Our target was a recombinase-like domain-containing protein from Alphaproteobacteria, or possibly one domain of it.

Its sequence was: MKKPFIPYNETHQTRCREPDPYENLIGDALEAAFARGATTLGGILPVLVERDIPAPDGGAWSEASLAAELARLAA

We started from this antibody Fv: VH: EVQLVESGGGLVQPGGSLRLSCAASGFTFRLAIIHWVRQAPGKGLEWVASIFPVFGLTSYADSVKGRFTISADTSKNTAYLQMNSLRAEDTAVYYCARQQLTVGDDDDDTEALSYWGQGTLVTVSS VL: DIQMTQSPSSLSASVGDRVTITCRASQSIGDELAWYQQKPGKAPKLLIYSASSLQSGVPSRFSGSRSGTDFTLTISSLQPEDFATYYCQQYDSYTTFGQGTKVEIK

The site took in a helical stretch of the target from E23 to R36, a loop from G37 to T40, and further helical surface around L41 and from E63 to A74. Numbering ran sequentially along each chain. I'll call binder residues heavy or light, so a residue with neither label is the target's.

All structures and binding outcomes here were computed, not measured. Each mutant was built on and compared with the best design so far, the parent sequence.

## Heavy I33V

Taken alone, heavy I33V was predicted to bind more tightly than the parent sequence. In CDR-H1, isoleucine had rested against target F34 and T39. Valine, one carbon smaller, kept only F34, while heavy L101 reached L70. Perhaps the trimmed side chain let neighbouring loops settle better. We carried it forward.

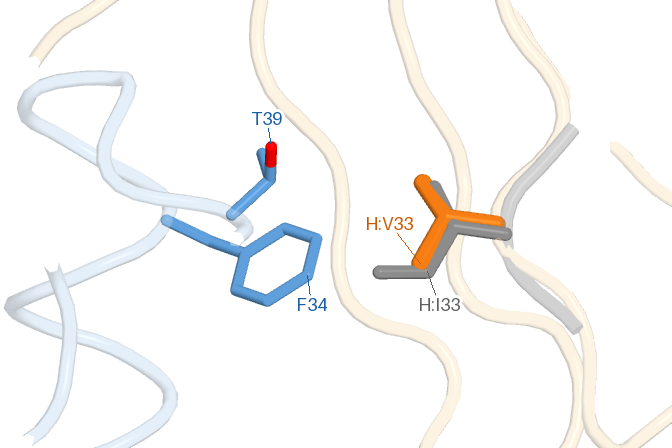
Heavy I33V is shown with the old side chain in gray, the new in orange, and target F34 and T39 in blue. In every panel, a dashed line is a polar contact in that particular model; a bond that most other predictions lack is treated as absent in the text.

## Heavy V33T

Once heavy V33T was in the sequence, predicted affinity was lower. Threonine only grazed F34, and heavy L101 lost T40. Threonine has roughly valine's shape with a hydroxyl replacing a methyl, so the aromatic ring probably preferred a nonpolar neighbour. Valine stayed.

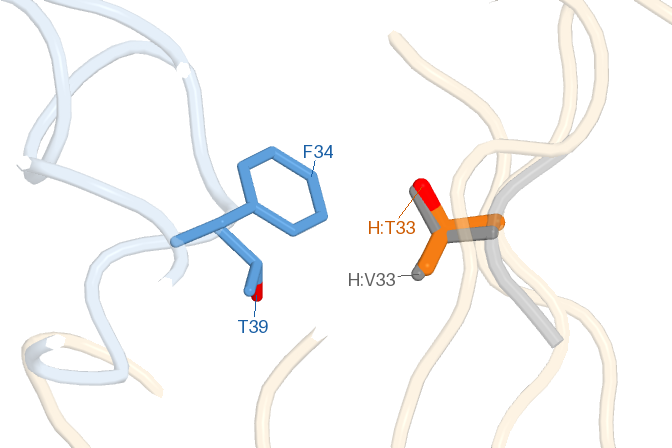
Heavy V33T is shown beside target F34 and T39.

## Heavy V54W

Heavy V54W, compared with the parent sequence, produced looser modelled binding. This CDR-H2 valine had touched A74 and shared a backbone hydrogen bond with Y8. Tryptophan spread across E23, L70, L73 and A74, but the pose shifted, that bond disappeared, and heavy F55 lost F5, P7 and L73. The bulky ring apparently cost more than it brought, and we dropped it.

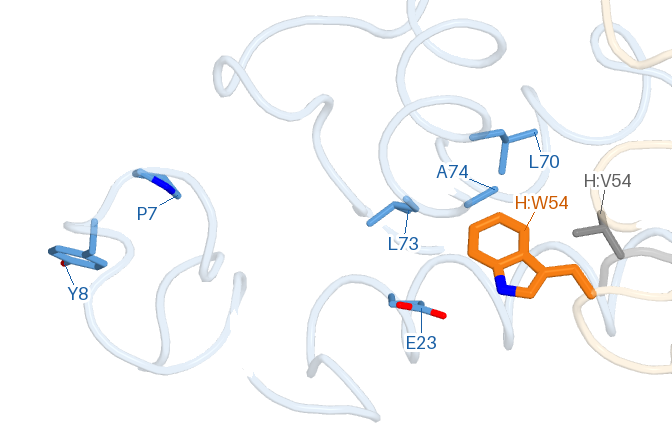
Heavy V54W is shown among target P7, Y8, E23, L70, L73 and A74.

## Heavy R30K + V54L + V103P

With heavy R30K + V54L + V103P adopted, the target was expected to be held more tightly. In CDR-H1, arginine had touched N9 and hydrogen-bonded to the Y8 and A74 backbones, whereas lysine simply lay against A74. Heavy L54 gave up its own Y8 bond and covered L70, L73 and A74. In CDR-H3, valine had skimmed A67 and A71, but proline nestled against L41, E63, A64 and A67.

The pose shifted, bringing heavy L31 onto L70, A71 and A74 and taking heavy F55 off F5, P7 and A74. Fuller nonpolar coverage of the helix may explain the gain, though no substitution could be credited alone. All three entered the parent sequence.

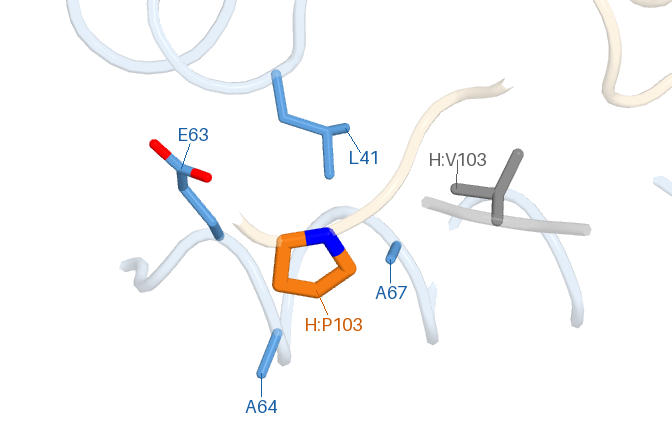
Heavy V103P is shown with target L41, E63, A64 and A67, the old binder overlaid on the new pose.

## Heavy K30M

Introduced into the binder, heavy K30M compromised the computed affinity. Lysine had leaned on A74, which methionine hardly reached. Because A74 ended the target chain, a positive charge may also have suited its terminal carboxylate. We kept lysine.

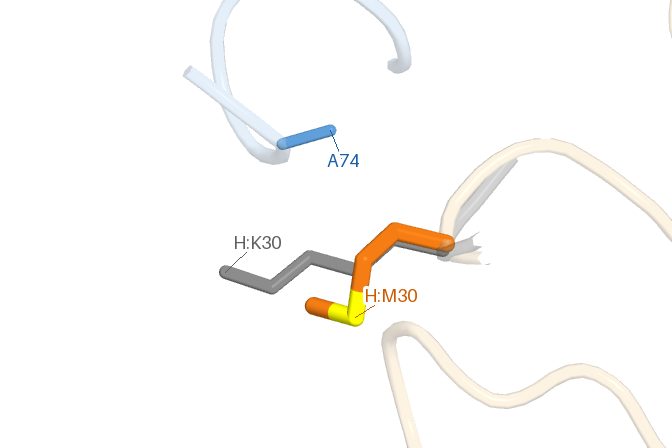
Heavy K30M is shown next to target A74.

## Heavy F52L + heavy F55L + light S93F

The mutant carrying heavy F52L + heavy F55L + light S93F roughly kept its predicted affinity. In CDR-H2, heavy L52 held F34 but lost L30, and heavy L55 only brushed G27 and L30, where phenylalanine had covered both along with I26. In CDR-L3, light F93 traded a hydrogen bond to the R36 backbone for contact with A38. Losses and gains may have cancelled, and the parent sequence stood.

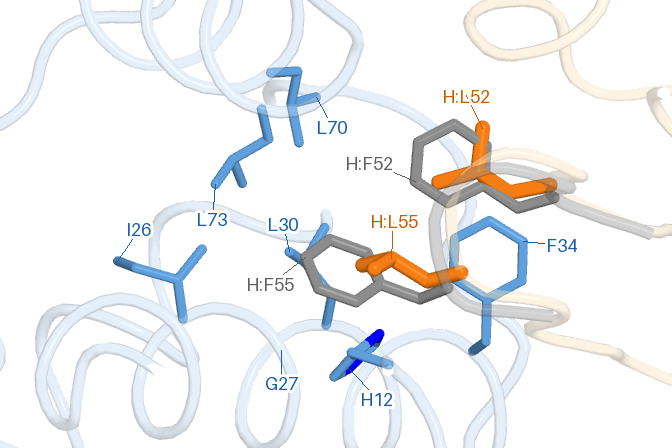
Heavy F52L + F55L is shown with target residues including I26, G27, L30 and F34.

## Heavy L57Y

On its own, heavy L57Y was predicted to bind less tightly than the parent sequence. Tyrosine retained this CDR-H2 leucine's contacts with L30, E31 and F34 and added a hydrogen bond to the G27 backbone. Those contacts did not explain the loss, although crowding against the helix was possible. We set it aside.

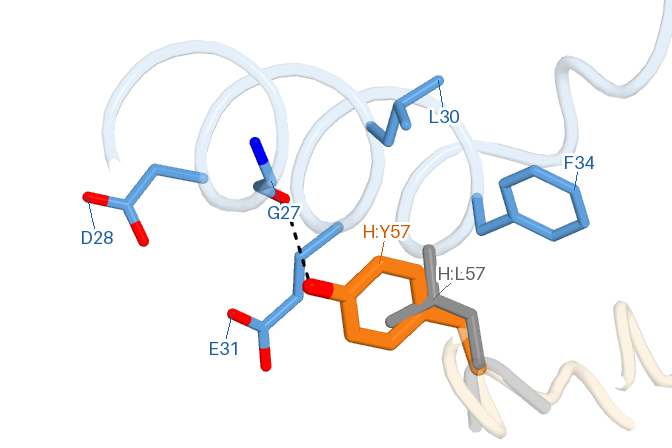
Heavy L57Y is shown against target G27, D28, L30, E31 and F34.

## Heavy L57W

With heavy L57W in place, computed affinity fell. Tryptophan kept E31 and F34 but lost L30, while heavy F52 also lost L30 and heavy F55 lost G27. Light E32 gained a hydrogen bond to T40, but the large ring seemed to disturb packing across CDR-H2. It was not retained.

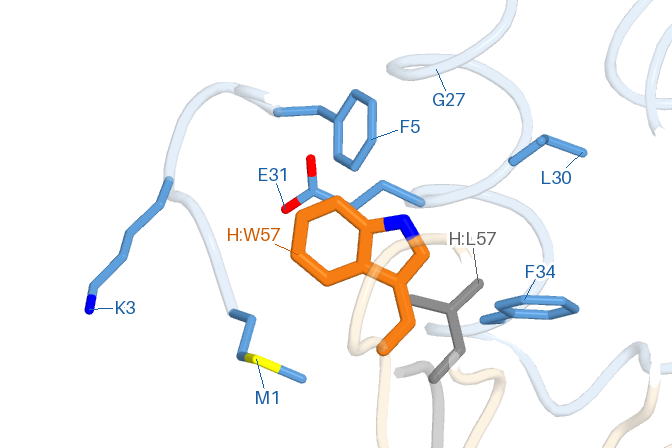
Heavy L57W is shown with target residues including G27, L30, E31 and F34.

## Light D92E

Set against the parent sequence, light D92E produced about equivalent modelled binding. Both acids sat in CDR-L3 at the fringe of G37 and A38, so the extra length apparently found little to grip. Heavy F55 picked up E23 without evident benefit, and we kept aspartate.

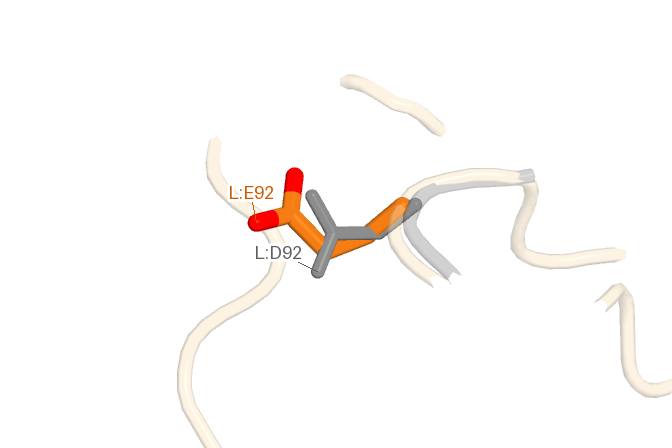
Light D92E is shown with no target residue near enough to draw.

## Light E32D

With light E32D, the target was expected to be held about equally tightly. The CDR-L1 glutamate had scarcely met T40, and the shorter aspartate made no lasting contact. There was probably little to lose, and the parent sequence stayed.

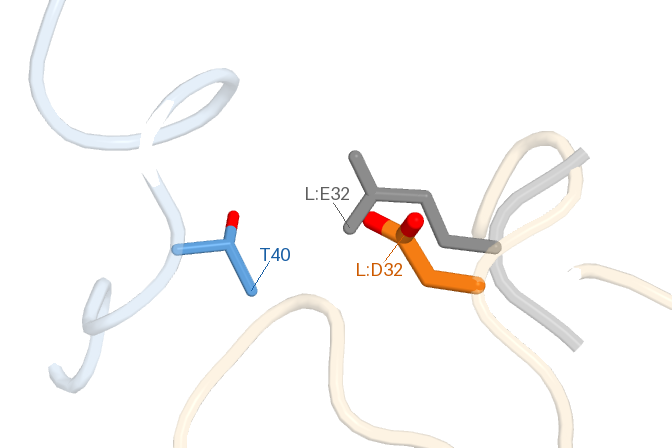
Light E32D is shown near target T40.

## Heavy G104Y

Introducing heavy G104Y left predicted affinity essentially conserved. Both residues hydrogen-bonded to E63 through the CDR-H3 backbone, which likely explained why adding a ring mattered so little. Glycine remained.

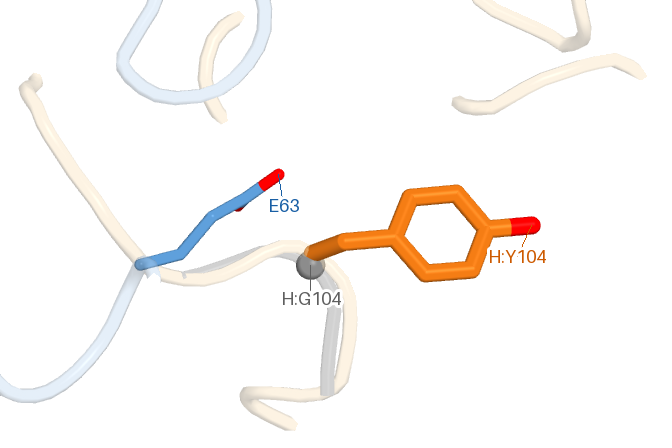
Heavy G104Y is shown beside target E63.

## Heavy L57A

The heavy L57A mutant gained predicted affinity. Alanine still met L30, E31 and F34, while heavy F52 reached L70, heavy F55 reached E23, and heavy S59 settled against F34. Hydrogen bonds from heavy Q99 to the T39 side chain and from light S93 to the R36 backbone were lost. Given the tyrosine and tryptophan results, a small residue plausibly let the whole loop sit closer. This became the parent sequence.

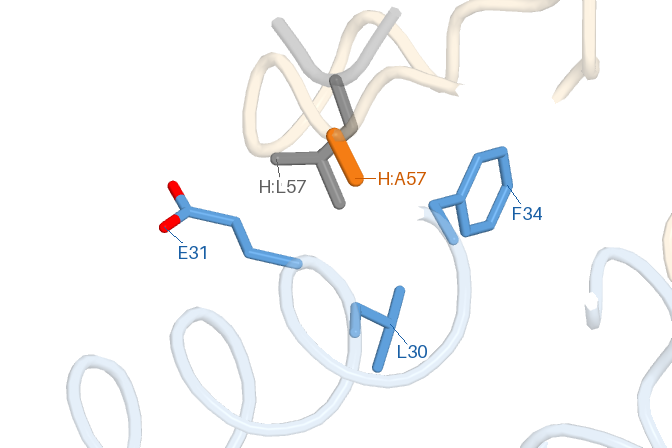
Heavy L57A is shown against target L30, E31 and F34.

## Light S93Y

Taken alone, light S93Y was predicted to bind about as tightly as the parent sequence. Serine by now only brushed R36 and G37, and tyrosine rested on A38. That peripheral contact seemed to add little, so we kept serine.

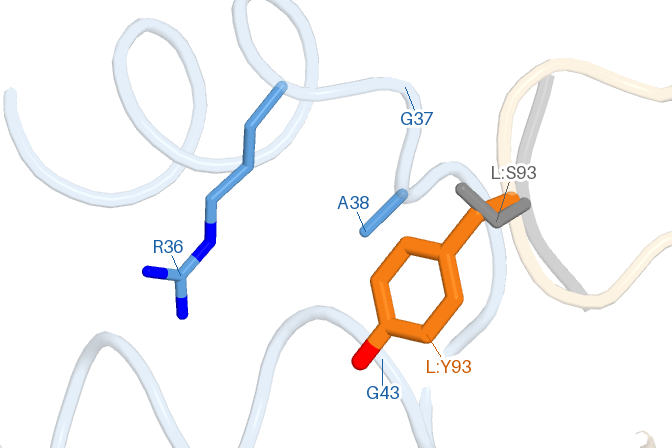
Light S93Y is shown with target R36, G37, A38 and G43.

## Heavy L31S + S59F + Q99R

Once heavy L31S + S59F + Q99R was in the sequence, computed affinity was far lower. Heavy S31 merely grazed A74, where leucine had covered L70, A71 and A74. In CDR-H2, heavy F59 touched F34 and T39 but lacked serine's hydrogen bond to the F34 backbone. In CDR-H3, heavy R99 lay against T39 and T40, bonding to the T39 side chain instead of its backbone.

The pose shifted, with heavy V33 losing F34 and heavy A57 losing L30. Lost nonpolar cover and backbone bonds could both have mattered, but their effects could not be separated. We took none forward.

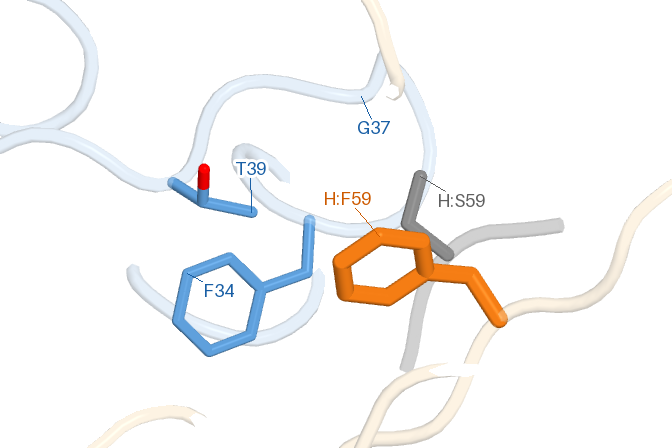
Heavy S59F is shown with target F34, G37 and T39.

## Heavy A57I + light S52T + light T95W

Compared with the parent sequence, heavy A57I + light S52T + light T95W produced looser predicted binding. Isoleucine touched L30, E31 and F34, as alanine had. Light position 52, in CDR-L2, had no stable contact either way, while light W95, in CDR-L3, newly reached T39. Despite some gains in CDR-H3, heavy L101 lost L41, and heavy S59 lost both its packing and its hydrogen bond with F34. Renewed bulk at heavy 57 was a plausible but unisolated cause. The parent sequence stood.

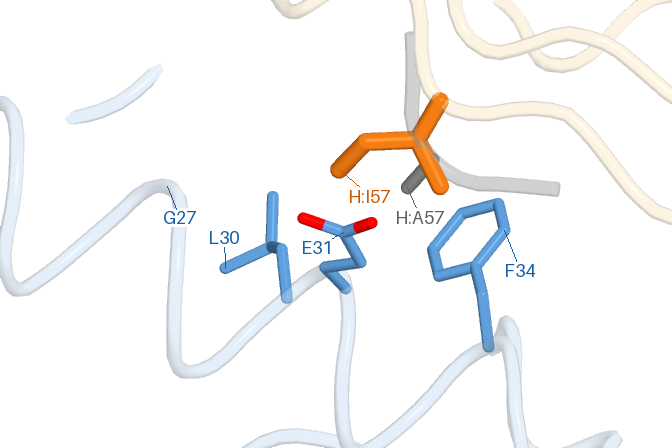
Heavy A57I is shown against target G27, L30, E31 and F34.

## The design and its target

The best design carried heavy R30K + I33V + V54L + L57A + V103P. Its interface was confidently modelled, and it was predicted to bind far better than the start.

Its sequence was: VH: EVQLVESGGGLVQPGGSLRLSCAASGFTFKLAVIHWVRQAPGKGLEWVASIFPLFGATSYADSVKGRFTISADTSKNTAYLQMNSLRAEDTAVYYCARQQLTPGDDDDDTEALSYWGQGTLVTVSS VL: DIQMTQSPSSLSASVGDRVTITCRASQSIGDELAWYQQKPGKAPKLLIYSASSLQSGVPSRFSGSRSGTDFTLTISSLQPEDFATYYCQQYDSYTTFGQGTKVEIK

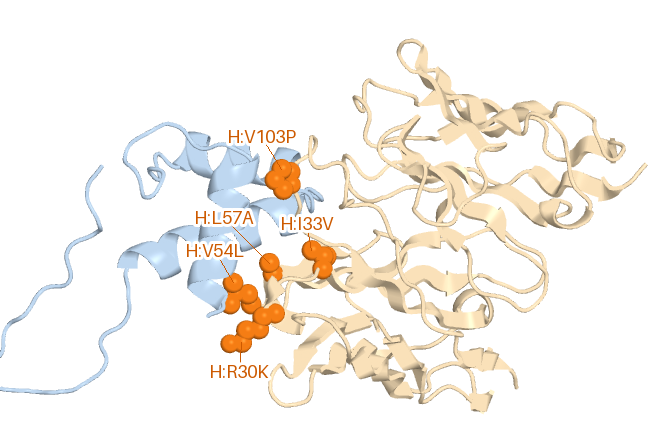
The whole final complex is shown with the target pale blue, the binder pale orange, and side chains differing from the start as orange spheres.

So what did this target want? The predictions favored nonpolar cover on its helices. Around target L30 and F34, that meant valine at heavy 33 and alanine at heavy 57, beside phenylalanines at heavy 52 and 55, where leucines were tolerated in one combination. Along L70 to A74, it meant leucines at heavy 31 and 54 with lysine at heavy 30, while proline at heavy 103 bridged L41 and A67. Support for heavy L31, heavy L54 and heavy P103 came only from combined substitutions.

Around the target's loop, the favored design kept hydrogen bonds to the backbone from heavy S59, heavy Q99, heavy E111 and light Y94. Substitutions at light 32, light 92, light 93 and heavy 104 made little difference. The predictions argued against threonine at heavy 33, methionine at heavy 30, tryptophan at heavy 54, large side chains at heavy 57, and disturbing heavy 31, 59 and 99 together.